Design review: a three-helix minibinder against a YkgJ family cysteine cluster protein

The surface covered by this binder is a mixed one, where greasy patches sit beside both acidic and basic side chains on helices and the loops between them. It belongs to a YkgJ family cysteine cluster protein from a Deltaproteobacteria bacterium, and the sequence used may be a single domain of it. The binder is a minibinder of 69 residues. All structures and binding effects described here were computed from predicted models; none was measured in a laboratory.

Target sequence: MSVGAKKKKLFRIYKEFAKDARKYTKNIVCKPGCADCCIDVGSIDVTTLEGLVILDYLKTLTPPKQTFFQDQIKRNFEEKPRHRRLRCPFLNERNICSIYKVRPFSCRKLFSVETCGEKGPVIPRALWELGEKTVQKIYQLDDSGFSGHISYILMLLYNHKLRKSYLSGELSPSQLMDVIRKYNLIVNREMLKKQKILKLGTFRSTP

Starting design sequence: MTLFEQAEDYLRSRGVDLPNPGAPMGAGISMELIRRARLAIFIAESTEDLIRRLDELAEESKREYGLKQ

Here is the predicted structure of the unmutated complex.
Amino acid sequence: MSVGAKKKKLFRIYKEFAKDARKYTKNIVCKPGCADCCIDVGSIDVTTLEGLVILDYLKTLTPPKQTFFQDQIKRNFEEKPRHRRLRCPFLNERNICSIYKVRPFSCRKLFSVETCGEKGPVIPRALWELGEKTVQKIYQLDDSGFSGHISYILMLLYNHKLRKSYLSGELSPSQLMDVIRKYNLIVNREMLKKQKILKLGTFRSTP
Amino acid sequence: MTLFEQAEDYLRSRGVDLPNPGAPMGAGISMELIRRARLAIFIAESTEDLIRRLDELAEESKREYGLKQ
């Protein structure tokens, strides 16, 4: 499947999730201008495919805006090792996401039925489960890629050599193991394999 | 249930305060532990190795964050 076809499929996955999630989101309190989960991007993971979609969008902006966002992403990349919480580089001064139309699934799956505050979102069980299943579909779609923190994935994709190798489908995990270890990346294909052979279902936990 | 969800439930069984479905998600600490659990899945060579790594994570969280069982 070509990268172009994968991008179209990714947006179909987003659309299907939104459709299936609708029955669980009738009582959500999330609205434009509320950016509680975006103020702390310490937990925002993306796939390389989603990172490409974001960078493609940024390339449509004016050159000054492209430079601005690249600099903000670089600052986030440099700060991430020292900070568990970071303000998203795409969150503007009005607390609105500058890349809303192309935001990654991590940002599409977060809903709350209560005001988040310091406790974070309250997500209905069925919606959480649907989100976890959707992450698996995205890993399957981007099976030749990586996943990790948005700051790391975007900076790696700014490296023309790495991006070209990823796009060709010739990217060898063994050639990048130092990068993978340094930035705590997940190789999507290998994670899918692990989920087929590893089982924790023999441990039935109760609170 | 996905392996991600199984690992989350396992950590909860060891007293780690992770977001429960229908409950507030923690302000960054719980999400960091979820991220570390997913990394443990990726690194693990066997189910036994995964359990060991999740037990280590649970012990680290108790020392770092004072989490209750």

In the starting model, helix 1 of the binder lay along the target's Gln195, Leu198 and Leu200, using Leu3, Phe4 and Gln6. The loop after it, around residues 21 to 25, ran beside the target's Lys119 to Ile123. Helix 2 carried Arg35 and Arg38, which formed salt bridges with target Asp45 and Glu132, and ended in Ile41 and Phe42 against target Ile186, Val187, Glu190 and Met191. Helix 3 added Leu50 and Ile51 against target Leu200, and Glu64 paired with target Arg84. Each candidate below was compared with the best design so far.

1. Candidate 1 carried two swaps in the binder, methionine 25 to glycine in the loop and isoleucine 29 to valine in helix 2. Together they were predicted to be helpful, by a plain margin, and both were carried forward. Met25 had rested against target Pro121, Ile123 and Trp128, and its backbone had hydrogen-bonded to the backbone of Lys119, Gly120 and Pro121. Ile29 had only grazed target Arg84. Neither new residue held a lasting contact, so the contacts do not explain the gain, and the pair was not separated.

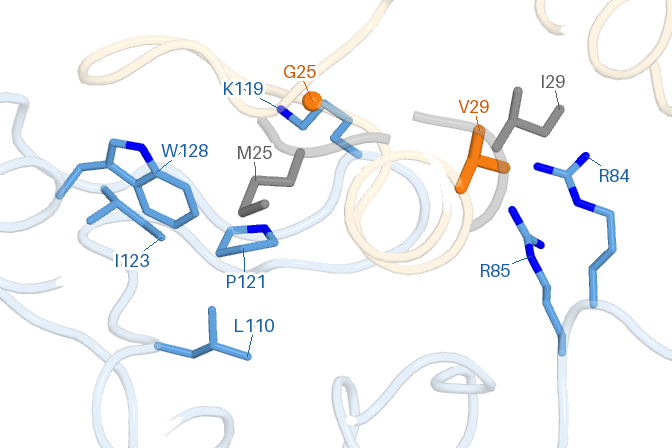
Methionine 25 to glycine and isoleucine 29 to valine, with the old side chains in gray, the new ones in orange and target residues including Lys119, Pro121, Ile123 and Trp128 in blue. These views use one predicted model apiece and draw its polar contacts as dashes; a bond that most other predictions lack is treated as absent in the text.

2. Candidate 2 made one swap in the same loop, proline 24 to glutamine. It was predicted to be harmless, with affinity about level with the best design so far, which stayed unchanged. Pro24 had made only slight contact with target Glu114, and Gln24 made no lasting contact at all. With so little touching the target here before or after, a small effect is unsurprising.

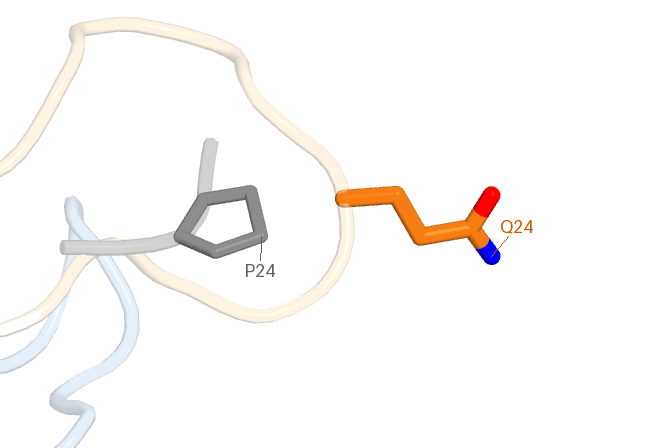
Proline 24 to glutamine, with the old binder laid onto the new pose and no target residue close enough to be drawn.

3. Candidate 3 paired two neighbouring swaps at the end of helix 2, isoleucine 41 to methionine and phenylalanine 42 to leucine. The modelled interface deteriorated greatly, and neither swap was kept. Ile41 had lain against target Met191. Phe42 had covered target Ile186, Val187, Glu190 and Met191, while its backbone hydrogen-bonded to Lys194. The new complex was not placed reliably enough to read its contacts. Leucine is smaller than phenylalanine and lacks its aromatic ring, which may have cost coverage, but the pair leaves the blame unassigned.

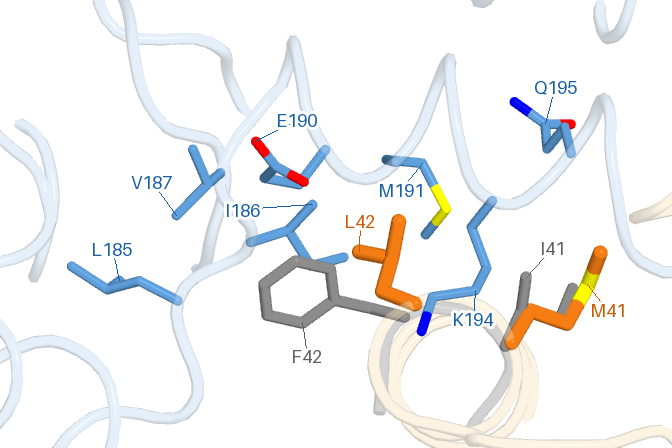
Isoleucine 41 to methionine and phenylalanine 42 to leucine, laid onto the earlier design's pose, near target Ile186, Val187, Glu190, Met191 and Lys194.

4. Candidate 4 changed the middle of helix 2 with a single swap, arginine 35 to isoleucine. Predicted affinity was far lower, and Arg35 was retained. In the best design so far, that arginine reached target Asp45 and formed a salt bridge with it. The model gave no dependable position for Ile35. The likely reason is charge: isoleucine cannot pair with an acidic residue, so Asp45 would have lost its partner.

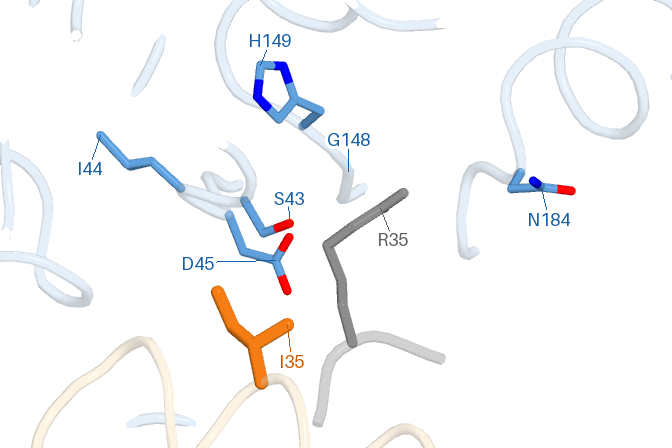
Arginine 35 to isoleucine, laid onto the earlier design's pose, near target Ser43, Ile44, Asp45 and Asn184.

5. Candidate 5 combined a loop swap, glycine 22 to phenylalanine, with a helix 2 swap, arginine 38 to glutamine. The predicted effect was strongly negative, and both were dropped. Gly22 had shared a backbone-to-backbone hydrogen bond with target Ile123. Arg38 had formed a salt bridge with target Glu132, although it also sat near the like-charged Lys109. No trustworthy new pose emerged. Glutamine is uncharged, so the pairing with Glu132 was probably weakened, but the bulky phenylalanine may have mattered as much.

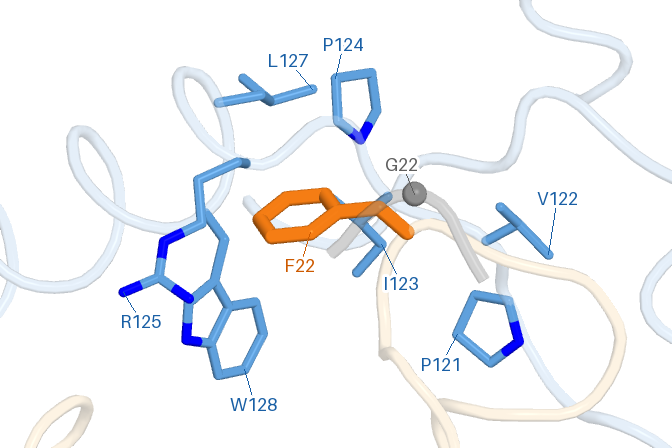
Glycine 22 to phenylalanine, laid onto the earlier design's pose, near target Pro121, Val122, Ile123, Arg125 and Trp128.

6. Candidate 6 joined leucine 3 to lysine in helix 1 with leucine 39 to methionine in helix 2. It was predicted to be very harmful, and the best design so far stood. Leu3 had nestled against target Gln195, Leu198 and Leu200, and Leu39 against target Asn184. The new contacts could not be read with confidence. A charged lysine is a poor match for the two target leucines, which may account for some of the loss, though the methionine swap was never tried alone.

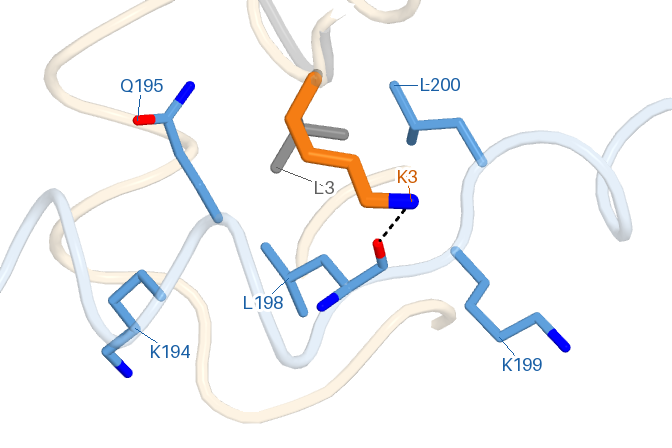
Leucine 3 to lysine, near target Lys194, Gln195, Leu198, Lys199 and Leu200.

7. Candidate 7 put proline 24 to isoleucine in the loop together with isoleucine 41 to methionine at the end of helix 2. The modelled interface was plainly worse, and neither swap was adopted. Pro24 had hardly met target Glu114, whereas Ile41 had lain against target Met191. The prediction left the new arrangement uncertain. This was the second losing pair to contain methionine 41, which makes that swap suspect, but its partner differed each time and its own effect remained unresolved.

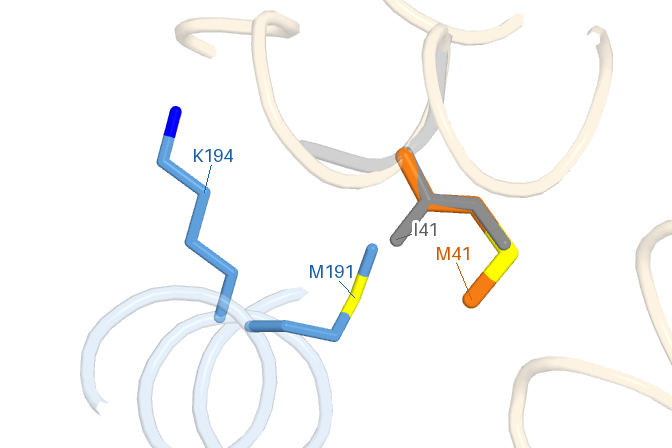
Isoleucine 41 to methionine, near target Met191 and Lys194.

8. Candidate 8 returned to the loop with one swap, alanine 23 to isoleucine. Its predicted effect was close to nil, and alanine stayed in the best design so far. Ala23 had made faint contact with target Val122, and Ile23 found no steady partner. The larger greasy side chain therefore brought no visible new contact, in keeping with the flat result.

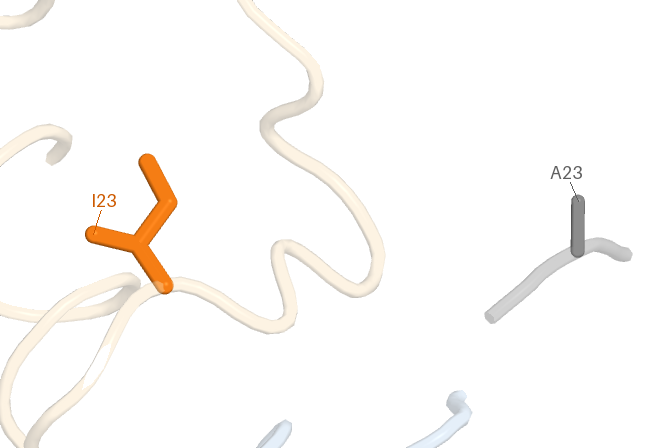
Alanine 23 to isoleucine, with the old binder laid onto the new pose and no target residue close enough to be drawn.

9. Candidate 9 moved to helix 3 with leucine 54 to serine. Predicted affinity fell by a large margin, and the swap was rejected. Leu54 had touched target Leu200 only lightly, and the pose with Ser54 was not reliable. So slight a contact does not explain so large a loss. One possibility is that this greasy residue supports the binder's own packing, where a small polar serine would serve poorly, but the contacts with the target cannot show that.

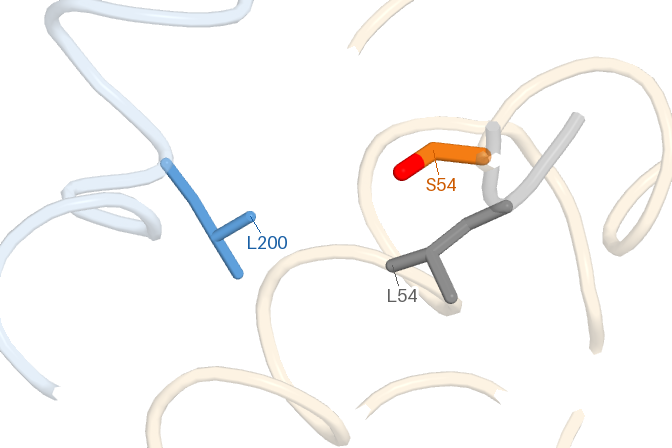
Leucine 54 to serine, near target Leu200.

10. Candidate 10 made two swaps in helix 1, leucine 3 to tryptophan and glutamate 8 to aspartate. The pair was predicted to be harmful, though not among the most severe losses, and was not carried forward. Leu3 had rested on target Gln195, Leu198 and Leu200. Glu8 had hydrogen-bonded to target Trp128 and lain against it, despite sitting near the like-charged Glu132. The new pose was uncertain. Tryptophan is much larger than leucine and aspartate is shorter than glutamate, so either change of size could have disturbed the fit.

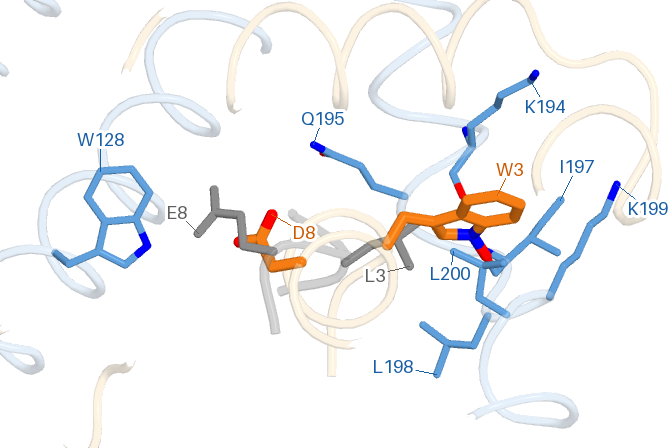
Leucine 3 to tryptophan and glutamate 8 to aspartate, near target Trp128, Gln195, Leu198 and Leu200.

11. Candidate 11 tested position 3 on its own with leucine 3 to aspartate. The modelled interface deteriorated severely, and Leu3 was kept. The contacts at stake were again those with target Gln195, Leu198 and Leu200, and no dependable replacement for them was seen. Here a single swap carried the whole effect. The probable reason is that a negatively charged side chain is badly suited to a patch lined by two leucines.

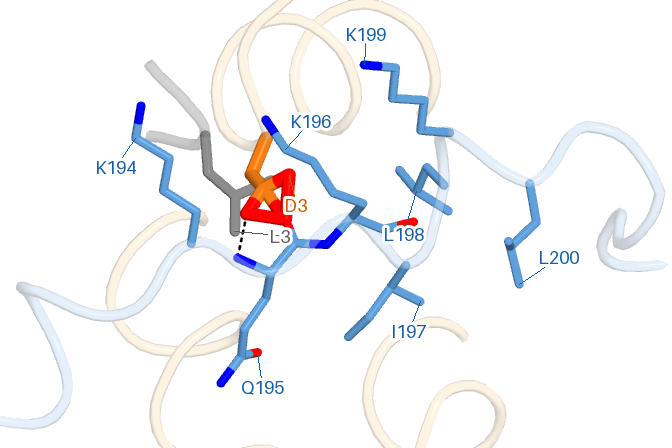
Leucine 3 to aspartate, near target Gln195, Leu198, Lys199 and Leu200.

12. Candidate 12 revisited the loop with glycine 25 to serine. It was predicted to be neither helpful nor harmful, and Gly25 remained. Glycine had held no lasting contact with the target in the best design so far, and serine held none either. A small polar side chain seems to be tolerated here without adding anything.

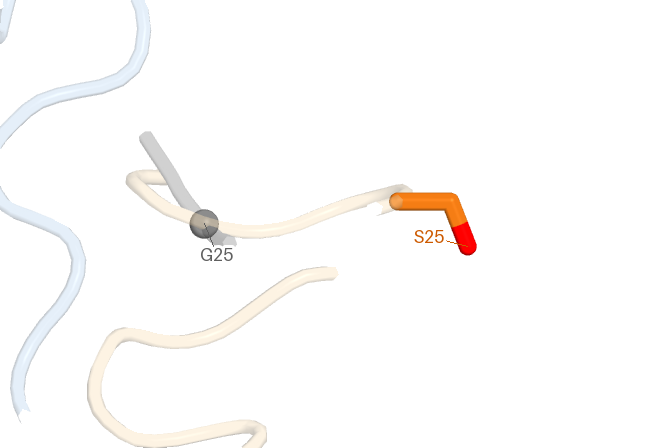
Glycine 25 to serine, with the old binder laid onto the new pose and no target residue close enough to be drawn.

13. Candidate 13 changed two helix 1 residues, phenylalanine 4 to methionine and glutamine 6 to asparagine. Predicted affinity was essentially unchanged, so the best design so far was not replaced. Phe4 had lain against target Glu132, Tyr139, Met191 and Gln195, while Met4 only brushed Glu132. Gln6 had hydrogen-bonded to the backbone of target Leu200 and Gly201, and Asn6 kept only the Leu200 bond. Elsewhere, Val29 gained a backbone-to-backbone hydrogen bond with target Lys119, and Arg38 came to rest on target Ile186. Those gains may have offset the losses.

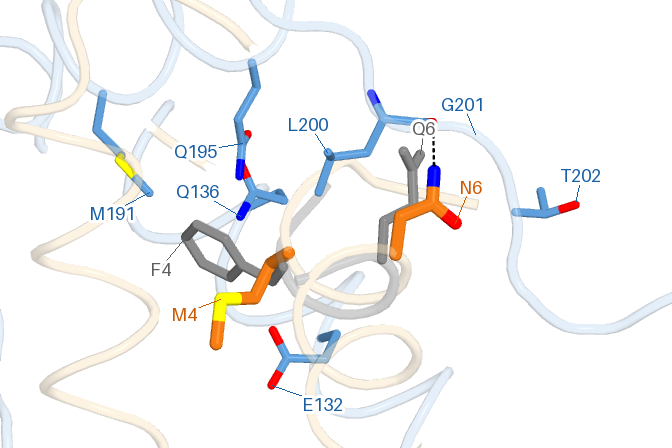
Phenylalanine 4 to methionine and glutamine 6 to asparagine, near target Glu132, Met191, Gln195, Leu200 and Gly201.

14. Candidate 14 came back to helix 2 with arginine 35 to histidine. The predicted effect was positive, a plain improvement, and His35 joined the best design so far. Arg35 had made a salt bridge with target Asp45; His35 kept contact with that residue and hydrogen-bonded to it. Binder Glu32 also gained a salt bridge with target Arg84. Histidine is polar and can still engage the acidic Asp45, as isoleucine could not, which probably explains why it was tolerated. Why it surpassed arginine is less clear, though the new Glu32 pairing may have contributed.

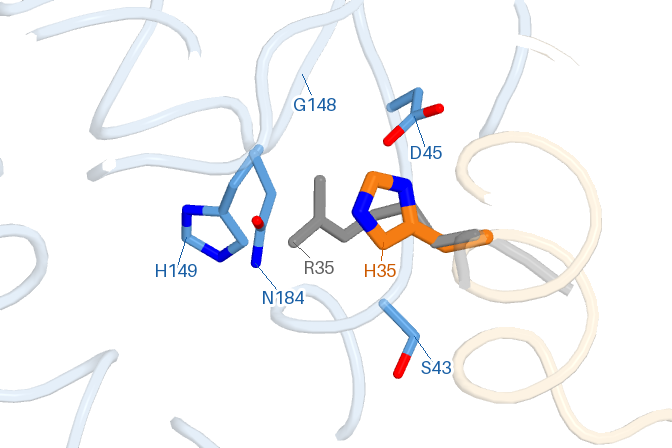
Arginine 35 to histidine, near target Ser43, Asp45 and Asn184.

15. Candidate 15 altered the start of helix 2 with glycine 28 to glutamate. It was predicted to be harmful, by a plain margin, and Gly28 stayed. Glycine had held no steady contact, while Glu28 settled against target Lys119, a residue of opposite charge. That local gain came with losses in helix 1: Phe4 left target Glu132, Glu5 left Glu129 and Glu8 left Trp128. The much larger side chain may have shifted the binder enough to cost those contacts.

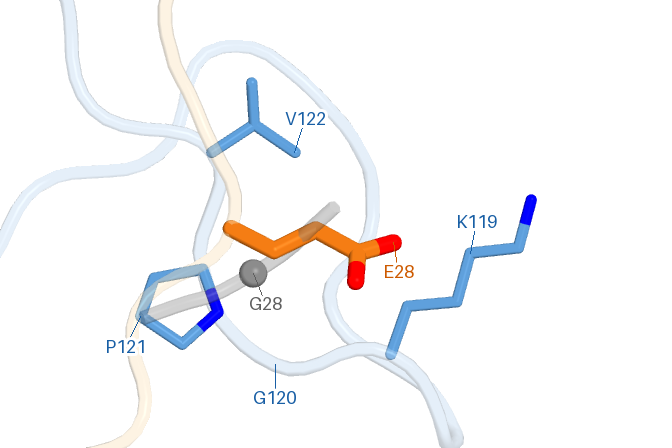
Glycine 28 to glutamate, near target Lys119, Gly120, Pro121 and Val122.

16. Candidate 16 tried leucine 39 to glutamine, also in helix 2. The modelled interface was plainly poorer, and leucine was retained. Leu39 had lain against target Asn184. Gln39 stayed there and added a hydrogen bond from its side chain to the backbone of Asn184, while binder Met31 gained contact with target Leu110. The recorded contacts thus improved while the prediction worsened, and they do not explain the result. Swapping a greasy side chain for a polar one may carry a cost they do not show.

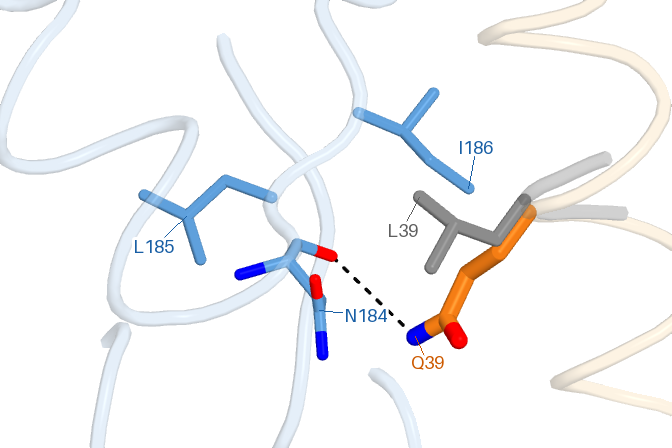
Leucine 39 to glutamine, near target Asn184, Leu185 and Ile186.

17. Candidate 17 placed a charged residue in the loop, glycine 22 to lysine. Predicted affinity was far higher, and Lys22 entered the best design so far. Gly22 had no lasting contact in the preceding model, whereas the backbone of Lys22 hydrogen-bonded to the backbone of target Lys119. Ala23 gained a similar bond to Lys119, and Pro19 settled against target Ile123 and Trp128. Phe42 lost its contact with target Glu190. The gain seems to reflect a better-seated loop, since no contact was recorded for the lysine side chain itself.

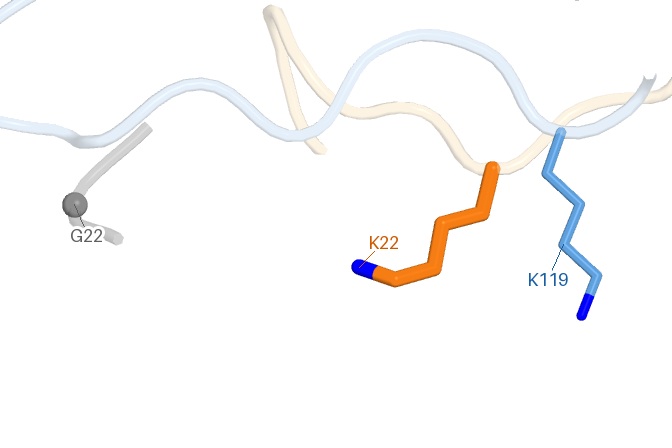
Glycine 22 to lysine, with the old binder laid onto the new pose, near target Lys119.

The overall best was therefore candidate 17, which carried lysine 22, glycine 25, valine 29 and histidine 35. Its predicted binding was far better than that of the starting design, and its modelled interface was confident.

Final design sequence: MTLFEQAEDYLRSRGVDLPNPKAPGGAGVSMELIHRARLAIFIAESTEDLIRRLDELAEESKREYGLKQ

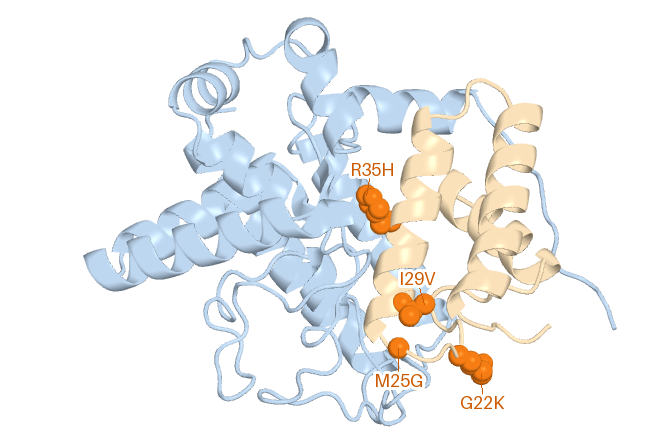
The whole final complex, with the target in pale blue, the binder in pale orange and the side chains that differ from the start as orange spheres.

What this target wants from a binder, as far as the predictions go, is a greasy helix 1 contact, a polar partner for Asp45 and a well-seated loop beside Lys119. At binder position 3, the predictions favored leucine against target Leu198 and Leu200. Aspartate alone was strongly disfavored, and lysine and tryptophan also appeared in losing pairs. At position 35, a side chain able to engage target Asp45 was favored: histidine did best, arginine was workable and isoleucine was poor. Position 39 favored leucine over glutamine, even though glutamine gained a hydrogen bond.

In the loop, lysine at position 22 was strongly favored, apparently through backbone contacts and the seating of Pro19. Phenylalanine there was tested only alongside the loss of Arg38, so its own effect is unknown. Positions 23, 24 and 25 tolerated isoleucine, glutamine and serine respectively, with little predicted change, and offer room for variation rather than a clear route to improvement. Position 28 was better left as glycine than filled with glutamate.

Some lessons remain tentative. Keeping Ile41, Phe42 and Arg38 is prudent, because pairs that altered them lost, but no single swap isolated their roles. Phe4 and Gln6 appeared more forgiving when changed together. Leu54 should stay greasy despite its faint contact with the target. Overall, the predictions advise against placing charge on the leucine patch, removing the polar partner of Asp45, or judging a swap only by the contacts it gains locally.